# Recognition of the antitoxin HigA-2 by an antibody Fv

HigA-2 is the antitoxin of a bacterial toxin–antitoxin pair. Its binding site here is largely helical. One stretch runs from E6 to L15 and continues into a loop at N16; another, from R52 to E62, sets charged side chains beside the nonpolar F57 and P58. All structures and binding effects described here are computed, and none is measured.

Target sequence: MPITTEEVVAIRQQLNLSRSVFAMYLRTNTRTLENWEQGRATPNAQATTLIRLVERFPQTIEQLAALG

Starting Fv: VH: EVQLVESGGGLVQPGGSLRLSCAASGLDIDDYNMSWVRQAPGKGLEWVSVFGNEGKKNNADSVKGRFTISRDNSKNTLYLQMNSLRAEDTAVYYCARNLMIGLMDVWGQGTTVTVSS VL: DIQMTQSPSSLSASVGDRVTITCRASQSIRFYLNWYQQKPGKAPKLLIYAADFLESGVPSRFSGSGSGTDFTLTISSLQPEDFAIYYCQEVNYLKWKFTFGPGTKVDIK

Predicted starting complex, target first:
């Protein structure tokens, strides 16, 4: 399921997360997330799947944090 | 314990103004998206305004241009400035924390605004 | 703009009954649907979020289902404390607009 720039921004914002915190949970860096949000790059399939998982099941954020 | 306490309601004439306050305790207001929701006497719930923790905001069409949501992080308080008030703005106004946008998991007990001549 | 309807507008039921309340959106809202309970003189209380997740502290007799345009709140065995008005609410997370349904009043016979 493809994800738009607007959706990446909105999914992060609806969770009350800063770019740096969201990037950390997604196991990427803030620069990469910023590029996705500004349309300079597109998340790959794995990143898109993870973002969609967090969107549908918000508890996934806490589970990702717990994986260490 | 997490609490939201609204204040500033009262009786006002049409065309008048009021500022509602929502004082938060047990949470840091700048960590969350926040909303105002109102309920006219005997009627259902109506979302009014939302303020994002990063500063994005939006109003319902019915109050656009008349109401302004804002917050003061140093006072841990959300505000709703209501201008050009109309009889249909008469309601109990609730402040609500959004655990996720639109997901209102903590509510205050409301403050009553009555707009009549 | 999304219009929300609820059915029925009111109902009466006995303690122990299974109660079903429906909510319909004028266009697909995927799973962005929440349910709230409001008792007289009180602020609303969140019951269900994202169509089918039970909020912490809400009794397991409450459940939500549905996706797209049609959603259901079910109370599997109605209790005396469940008489209230129930509101669904859609969330447009892209535009930051929210619409409540008109409510369903549940009275206990």
């Amino acid at each position: 399921m493809p994800i738009t720039t607007e959706e990446v921004v909105a999914i992060r914002q609806q969770l009350n997360l800063s770019r740096s915190v969201f990037a950390m949970y997604l196991r990427t860096n803030t620069r990469t997330l910023e590029n996705w949000e500004q349309g300079r790059a597109t998340p790959n399939a794995q990143a898109t799947t993870l973002i969609r998982l967090v969107e549908r099941f918000p508890q996934t954020i806490e589970q990702l944090a717990a994986l260490g | 314990e997490v609490q939201l306490v609204e204040s500033g309601g009262g009786l006002v004439q049409p065309g008048g103004s009021l500022r509602l306050s929502c004082a938060a305790s047990g949470l840091d207001i700048d960590d969350y998206n926040m909303s105002w929701v109102r309920q006219a006497p005997g009627k259902g719930l109506e979302w009014v305004s939302v303020f994002g923790n990063e500063g994005k905001k939006n109003n319902a069409d019915s109050v656009k241009g008349r109401f302004t949501i804002s917050r003061d992080n140093s006072k841990n308080t959300l505000y709703l400035q209501m201008n050009s008030l109309r009889a249909e703005d008469t309601a109990v106004y609730y402040c609500a924390r959004n655990l996720m946008i639109g997901l209102m998991d903590v509510w205050g007990q409301g403050t009553t605004v009555t707009v009549s001549s | 703009d999304i219009q929300m309807t609820q059915s029925p507008s009111s109902l009466s039921a006995s303690v122990g009954d299974r109660v079903t309340i429906t909510c319909r959106a004028s266009q697909s809202i995927r799973f962005y649907l929440n349910w709230y309970q409001q008792k007289p003189g009180k602020a609303p209380k969140l019951l269900i979020y994202a169509a089918d997740f039970l909020e912490s502290g809400v009794p397991s007799r409450f459940s939500g289902s549905g996706s797209g345009t049609d959603f259901t709140l079910t109370i599997s065995s109605l209790q005396p404390e469940d008489f209230a008005i129930y509101y669904c609410q859609e969330v447009n997370y892209l535009k930051w607009k929210f619409t409540f349904g008109p409510g369903t009043k549940v009275d206990i016979k």

Numbering is sequential along each chain rather than by an antibody convention. Binder residues are marked VH or VL, and unmarked residues belong to the target. Each variant is compared with the baseline, the best design so far, which at first is the starting Fv.

1. The VL F31Y variant is predicted to bind less avidly than the baseline. In CDR-L1, VL F31 lies against E55 and R56, whereas tyrosine keeps only the contact with R56. The added hydroxyl finds no hydrogen-bond partner on the target and may displace the ring from E55. Phenylalanine stays.

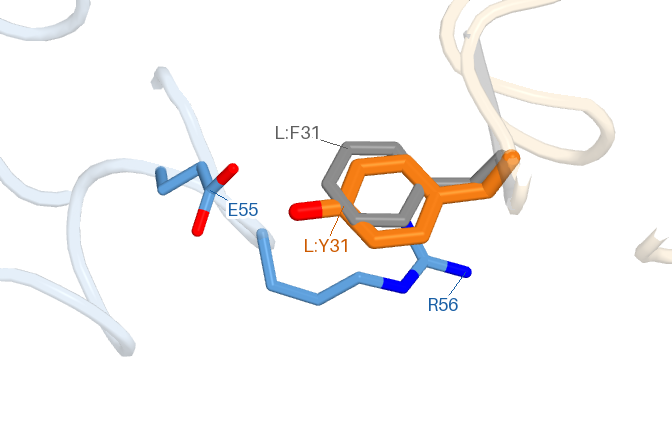
VL F31Y beside E55 and R56, with the old side chain gray, the new one orange and target residues blue. Throughout, dashed lines are the polar contacts of just the one model drawn; the text counts only contacts that most of the models share.

2. The computed effect of VL F53I on binding is favorable. This CDR-L2 position touches F57 with either side chain, so the contact does not require an aromatic pair. Nearby, VL Y49 comes to rest on P58, while VH E54 loses its hydrogen bond to Q13. The smaller isoleucine may let the light chain settle more closely over F57 and P58. The mutation enters the baseline.

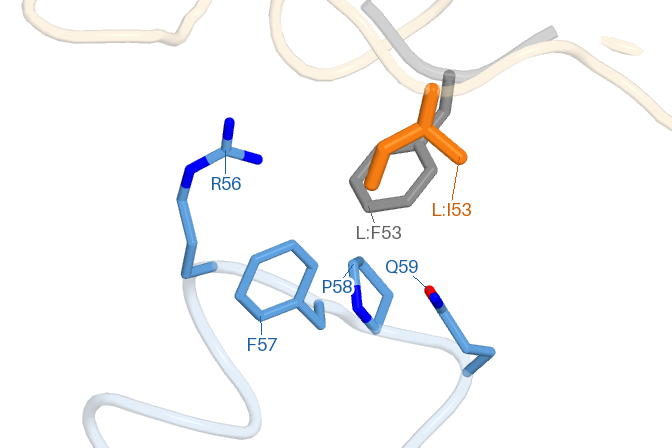
VL F53I with R56, F57, P58 and Q59.

3. VL F31W leaves the Fv a weaker binder in the model. Tryptophan meets E55 and R56 just as phenylalanine does, so the contacts alone do not explain the loss. The larger indole may fit this surface less comfortably. The baseline is unchanged.

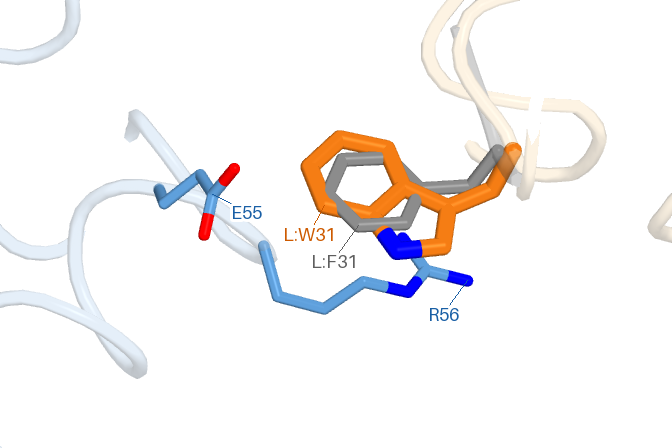
VL F31W with E55 and R56.

4. With VL Y32T, the complex is expected to form about as readily as before. The CDR-L1 tyrosine hydrogen-bonds to Q14 and E55 and also leans on E55, while the short threonine makes no lasting contact. New packing in CDR-L3, of VL Y93 against E55 and VL L94 against A10, may make up the difference. The mutation is not adopted.

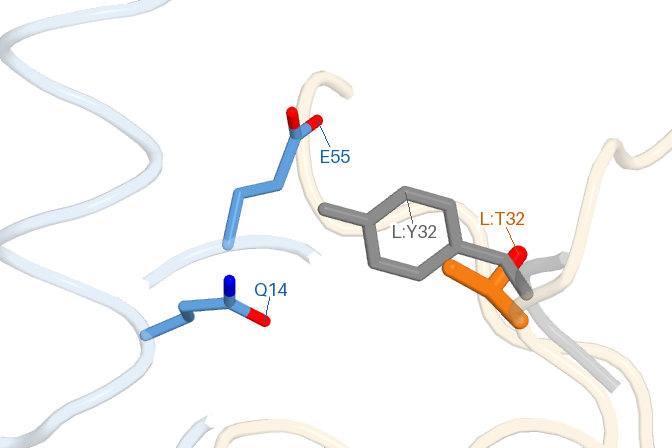
VL Y32T with Q14 and E55.

5. According to the model, VH D31G likely has no appreciable effect on binding. This CDR-H1 position only grazes N16, whether it holds aspartate or glycine. The carboxylate appears to contribute little at the edge of the interface, and the baseline keeps it.

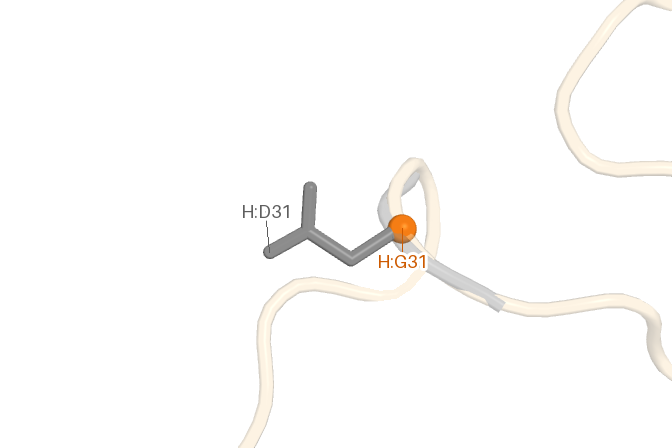
VH D31G, with no target residue near enough to be drawn.

6. The VL Y93I variant is predicted to bind more avidly than the baseline. In CDR-L3, the tyrosine covers A10, I11 and Q14 and hydrogen-bonds to E55. Isoleucine covers the same residues without that bond, and the bond from VL Y32 to Q14 also disappears. A compact aliphatic group probably suits this largely nonpolar helix face well enough to outweigh the polar losses, since exposed hydrogen bonds must compete with water. The mutation joins VL F53I in the baseline.

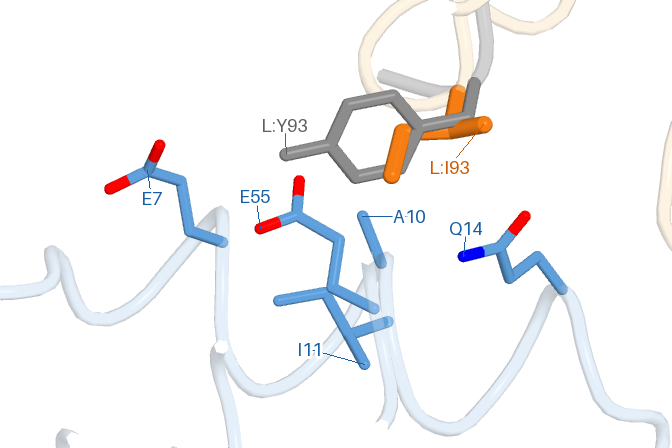
VL Y93I with E7, A10, I11, Q14 and E55.

7. The modelled effect of VL Y49V on binding is detrimental. Although it is a framework residue, the tyrosine rests on P58, and valine loses that contact. Q14 gains a hydrogen bond from the VL I93 backbone and packing from VL W96, but VH N53 and the VH L99 backbone release N16. Aromatic rings stack well against proline, so the missing ring is a plausible cause, though the heavy-chain losses may contribute. Tyrosine is retained.

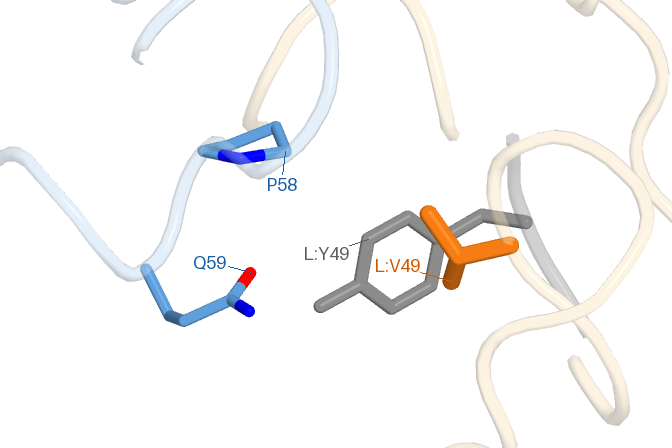
VL Y49V with P58 and Q59.

8. VH N53H leaves the Fv an about equally good binder by prediction. The CDR-H2 asparagine touches N16 and hydrogen-bonds to its backbone. Histidine gives up the bond but spreads across N16 and L17, apparently an even exchange of polar contact for surface coverage. The baseline stands.

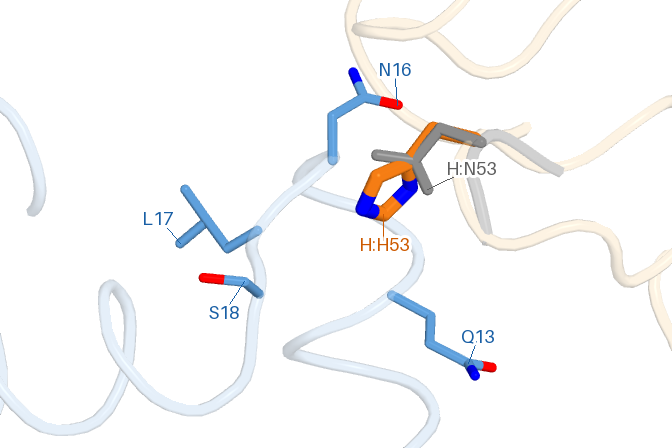
VH N53H with Q13, N16, L17 and S18.

9. If the Fv undergoes VH Y32P, its complex is expected to form about as readily. The CDR-H1 tyrosine only brushes N16, and proline has no persistent contact. The neighboring VH N33 loses its hydrogen bonds to N16 and the Q13 backbone, perhaps because proline constrains the loop. VH N53 picks up bonds to those same partners and VH M100 meets Q14, which may compensate. The mutation is set aside.

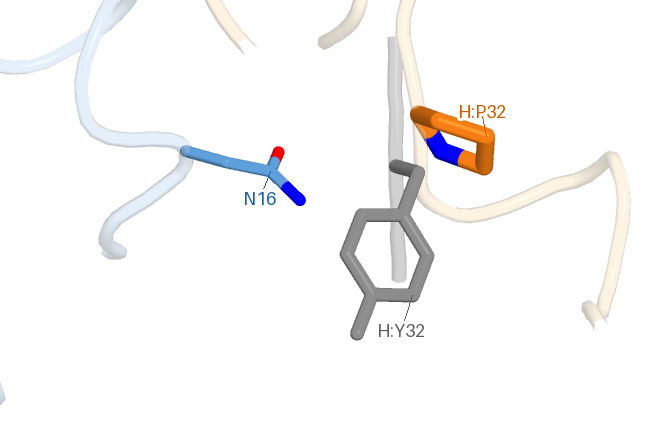
VH Y32P with N16.

10. The calculations suggest that VH I101L has little effect on binding. In CDR-H3, the isoleucine lies against Q14, and their backbones share a hydrogen bond. Leucine loses this bond but reaches I11, Q14, L15, E55 and P58. Meanwhile VH N33 trades its bonds to N16 for one to the Q14 backbone, the VH D31 backbone bonds to N16, and VH N53 gives up its N16 backbone bond and touches Q13. Broader packing seems only to balance the rearranged polar network, and isoleucine remains.

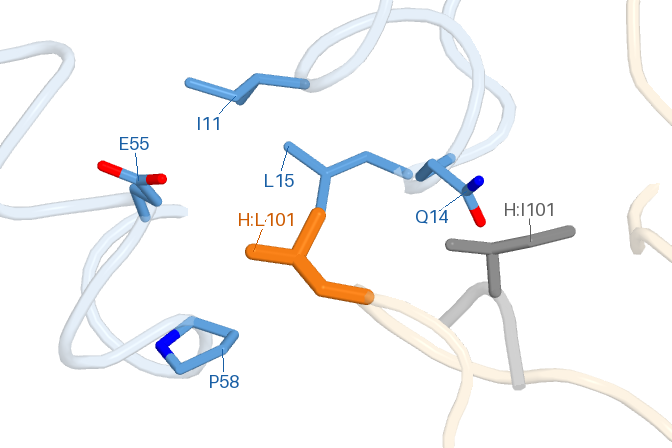
VH I101L, with the old binder laid onto the new pose, beside I11, Q14, L15, E55 and P58.

11. The VL F31Q variant is predicted to bind far less avidly than the baseline. Where phenylalanine covers E55 and R56, glutamine scarcely reaches R56. Although both target residues are charged, their methylene groups offer nonpolar surface, and arginine can stack with an aromatic ring. A flexible amide probably exploits neither feature well. The variant is dropped.

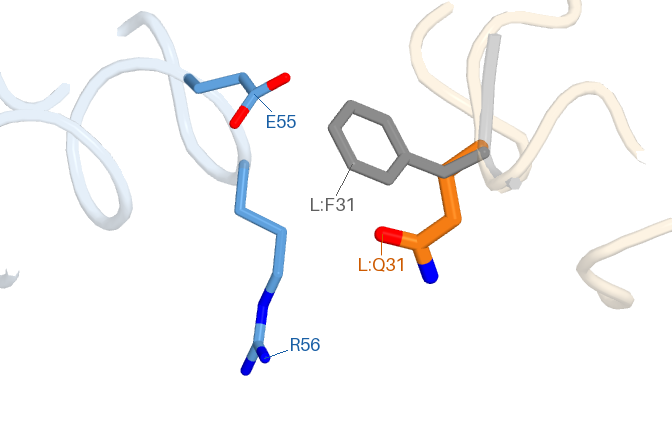
VL F31Q with E55 and R56.

12. The computed effect of VH N53L on binding is neutral. Like histidine, leucine forfeits the asparagine's hydrogen bond to the N16 backbone and lies against N16 and L17. That such different side chains perform alike suggests a tolerant position, where packing can replace the bond. The baseline keeps asparagine.

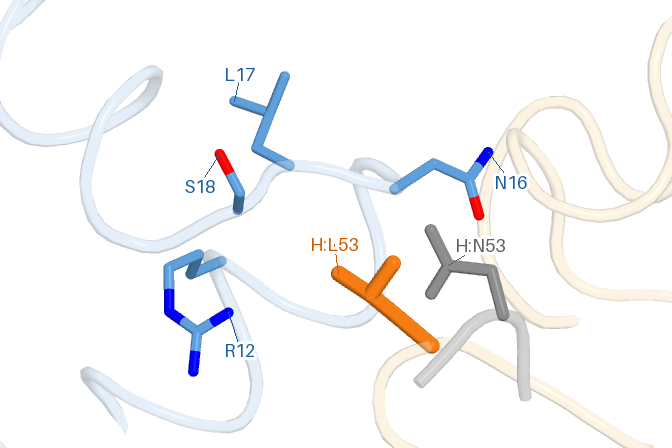
VH N53L with R12, N16, L17 and S18.

13. VH N33D leaves the Fv a weaker predicted binder. This CDR-H1 asparagine hydrogen-bonds to the Q13 backbone and engages N16 through both side chain and backbone, whereas aspartate holds no stable contact. VH N53 exchanges its packing and backbone bond at N16 for a bond to the N16 side chain, and VH M100 shifts from L15 to Q14. Aspartate has a similar shape, but its side chain cannot donate to a backbone carbonyl and is costly to desolvate, which likely explains the loss. Asparagine stays.

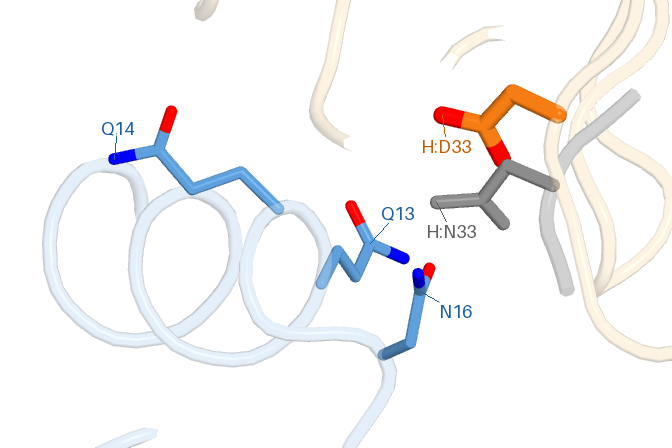
VH N33D with Q13, Q14 and N16.

14. If the present baseline undergoes VL F31Y, its complex is expected to form less readily. As in the starting Fv, tyrosine keeps the contact with R56 and loses the one with E55; here VL I93 also comes away from I11. The same result in two backgrounds suggests that the hydroxyl is poorly accommodated. The mutation is not kept.

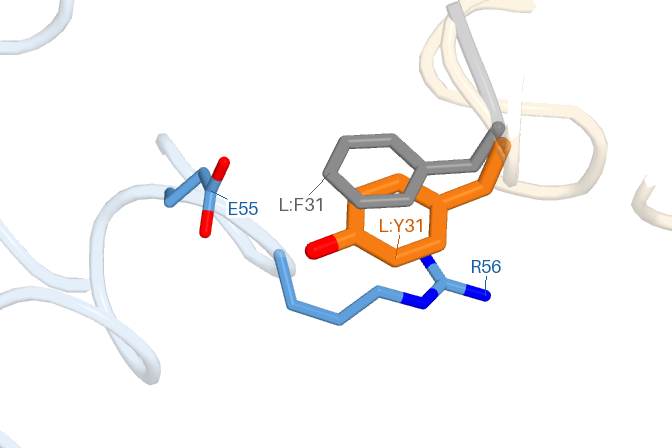
VL F31Y in the updated baseline, with E55 and R56.

15. From the model, VL F31I likely diminishes binding greatly. Isoleucine touches R56 but loses phenylalanine's contact with E55, so hydrophobicity alone seems insufficient. The larger aromatics cost less than glutamine or isoleucine, which suggests that a flat ring matters most here and that phenylalanine's fits best. The baseline is unchanged.

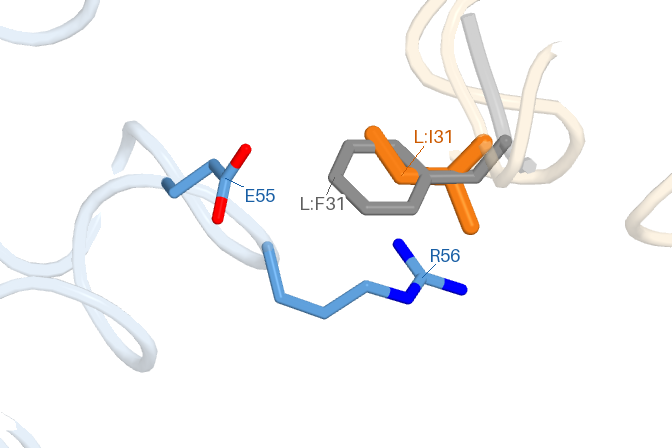
VL F31I with E55 and R56.

16. The VH M100Y variant is predicted to bind more avidly than the baseline. The CDR-H3 methionine lies against L15 and P58, while tyrosine covers P58 and Q59 and hydrogen-bonds to E62. VH I101 takes over L15, VL Y49 bonds to Q59 and VH Y32 settles against N16, although VH N53 and the VH L99 backbone let go of N16. The gain plausibly comes from a ring beside proline together with a hydroxyl that reaches a carboxylate. The mutation is carried forward.

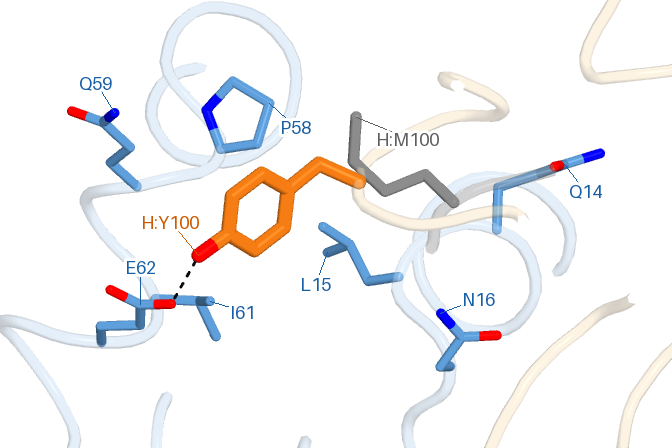
VH M100Y with Q14, L15, N16, P58, Q59, I61 and E62.

The best design overall combines VL F53I, VL Y93I and VH M100Y. It is predicted to bind far better than the starting Fv, and its interface is modelled with confidence.

Final Fv: VH: EVQLVESGGGLVQPGGSLRLSCAASGLDIDDYNMSWVRQAPGKGLEWVSVFGNEGKKNNADSVKGRFTISRDNSKNTLYLQMNSLRAEDTAVYYCARNLYIGLMDVWGQGTTVTVSS VL: DIQMTQSPSSLSASVGDRVTITCRASQSIRFYLNWYQQKPGKAPKLLIYAADILESGVPSRFSGSGSGTDFTLTISSLQPEDFAIYYCQEVNILKWKFTFGPGTKVDIK

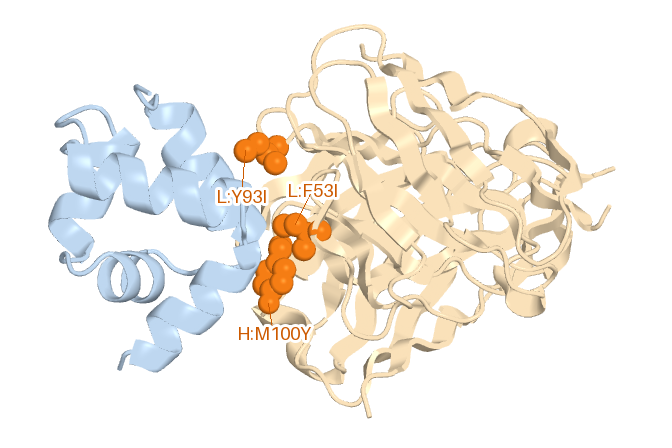
The final complex, with the target pale blue, the binder pale orange and side chains that differ from the start shown as orange spheres.

For this target, the predictions favor side chains matched in shape to each patch. Aromatic rings suit the region from E55 to E62: phenylalanine at VL 31 over E55 and R56, and tyrosines at VL 49 and VH 100 around P58, with hydroxyls reaching Q59 and E62. Isoleucine is preferred to the original aromatics at VL 53, against F57, and at VL 93, against A10 and Q14.

At Q13 and N16, the predictions favor the neutral amide of VH N33, accompanied by backbone hydrogen bonds from VH N98 to N16 and from VH I101 to Q14. Salt bridges join VH E54 to R12, VL R30 to E55 and VL D52 to R56, though their individual worth is untested. VH 31, VH 32, VH 53, VH 101 and VL 32 tolerate the substitutions tried, with no predicted gain. The changes to avoid are aspartate at VH 33, valine at VL 49 and any of the tested replacements for VL F31, especially the nonaromatic ones.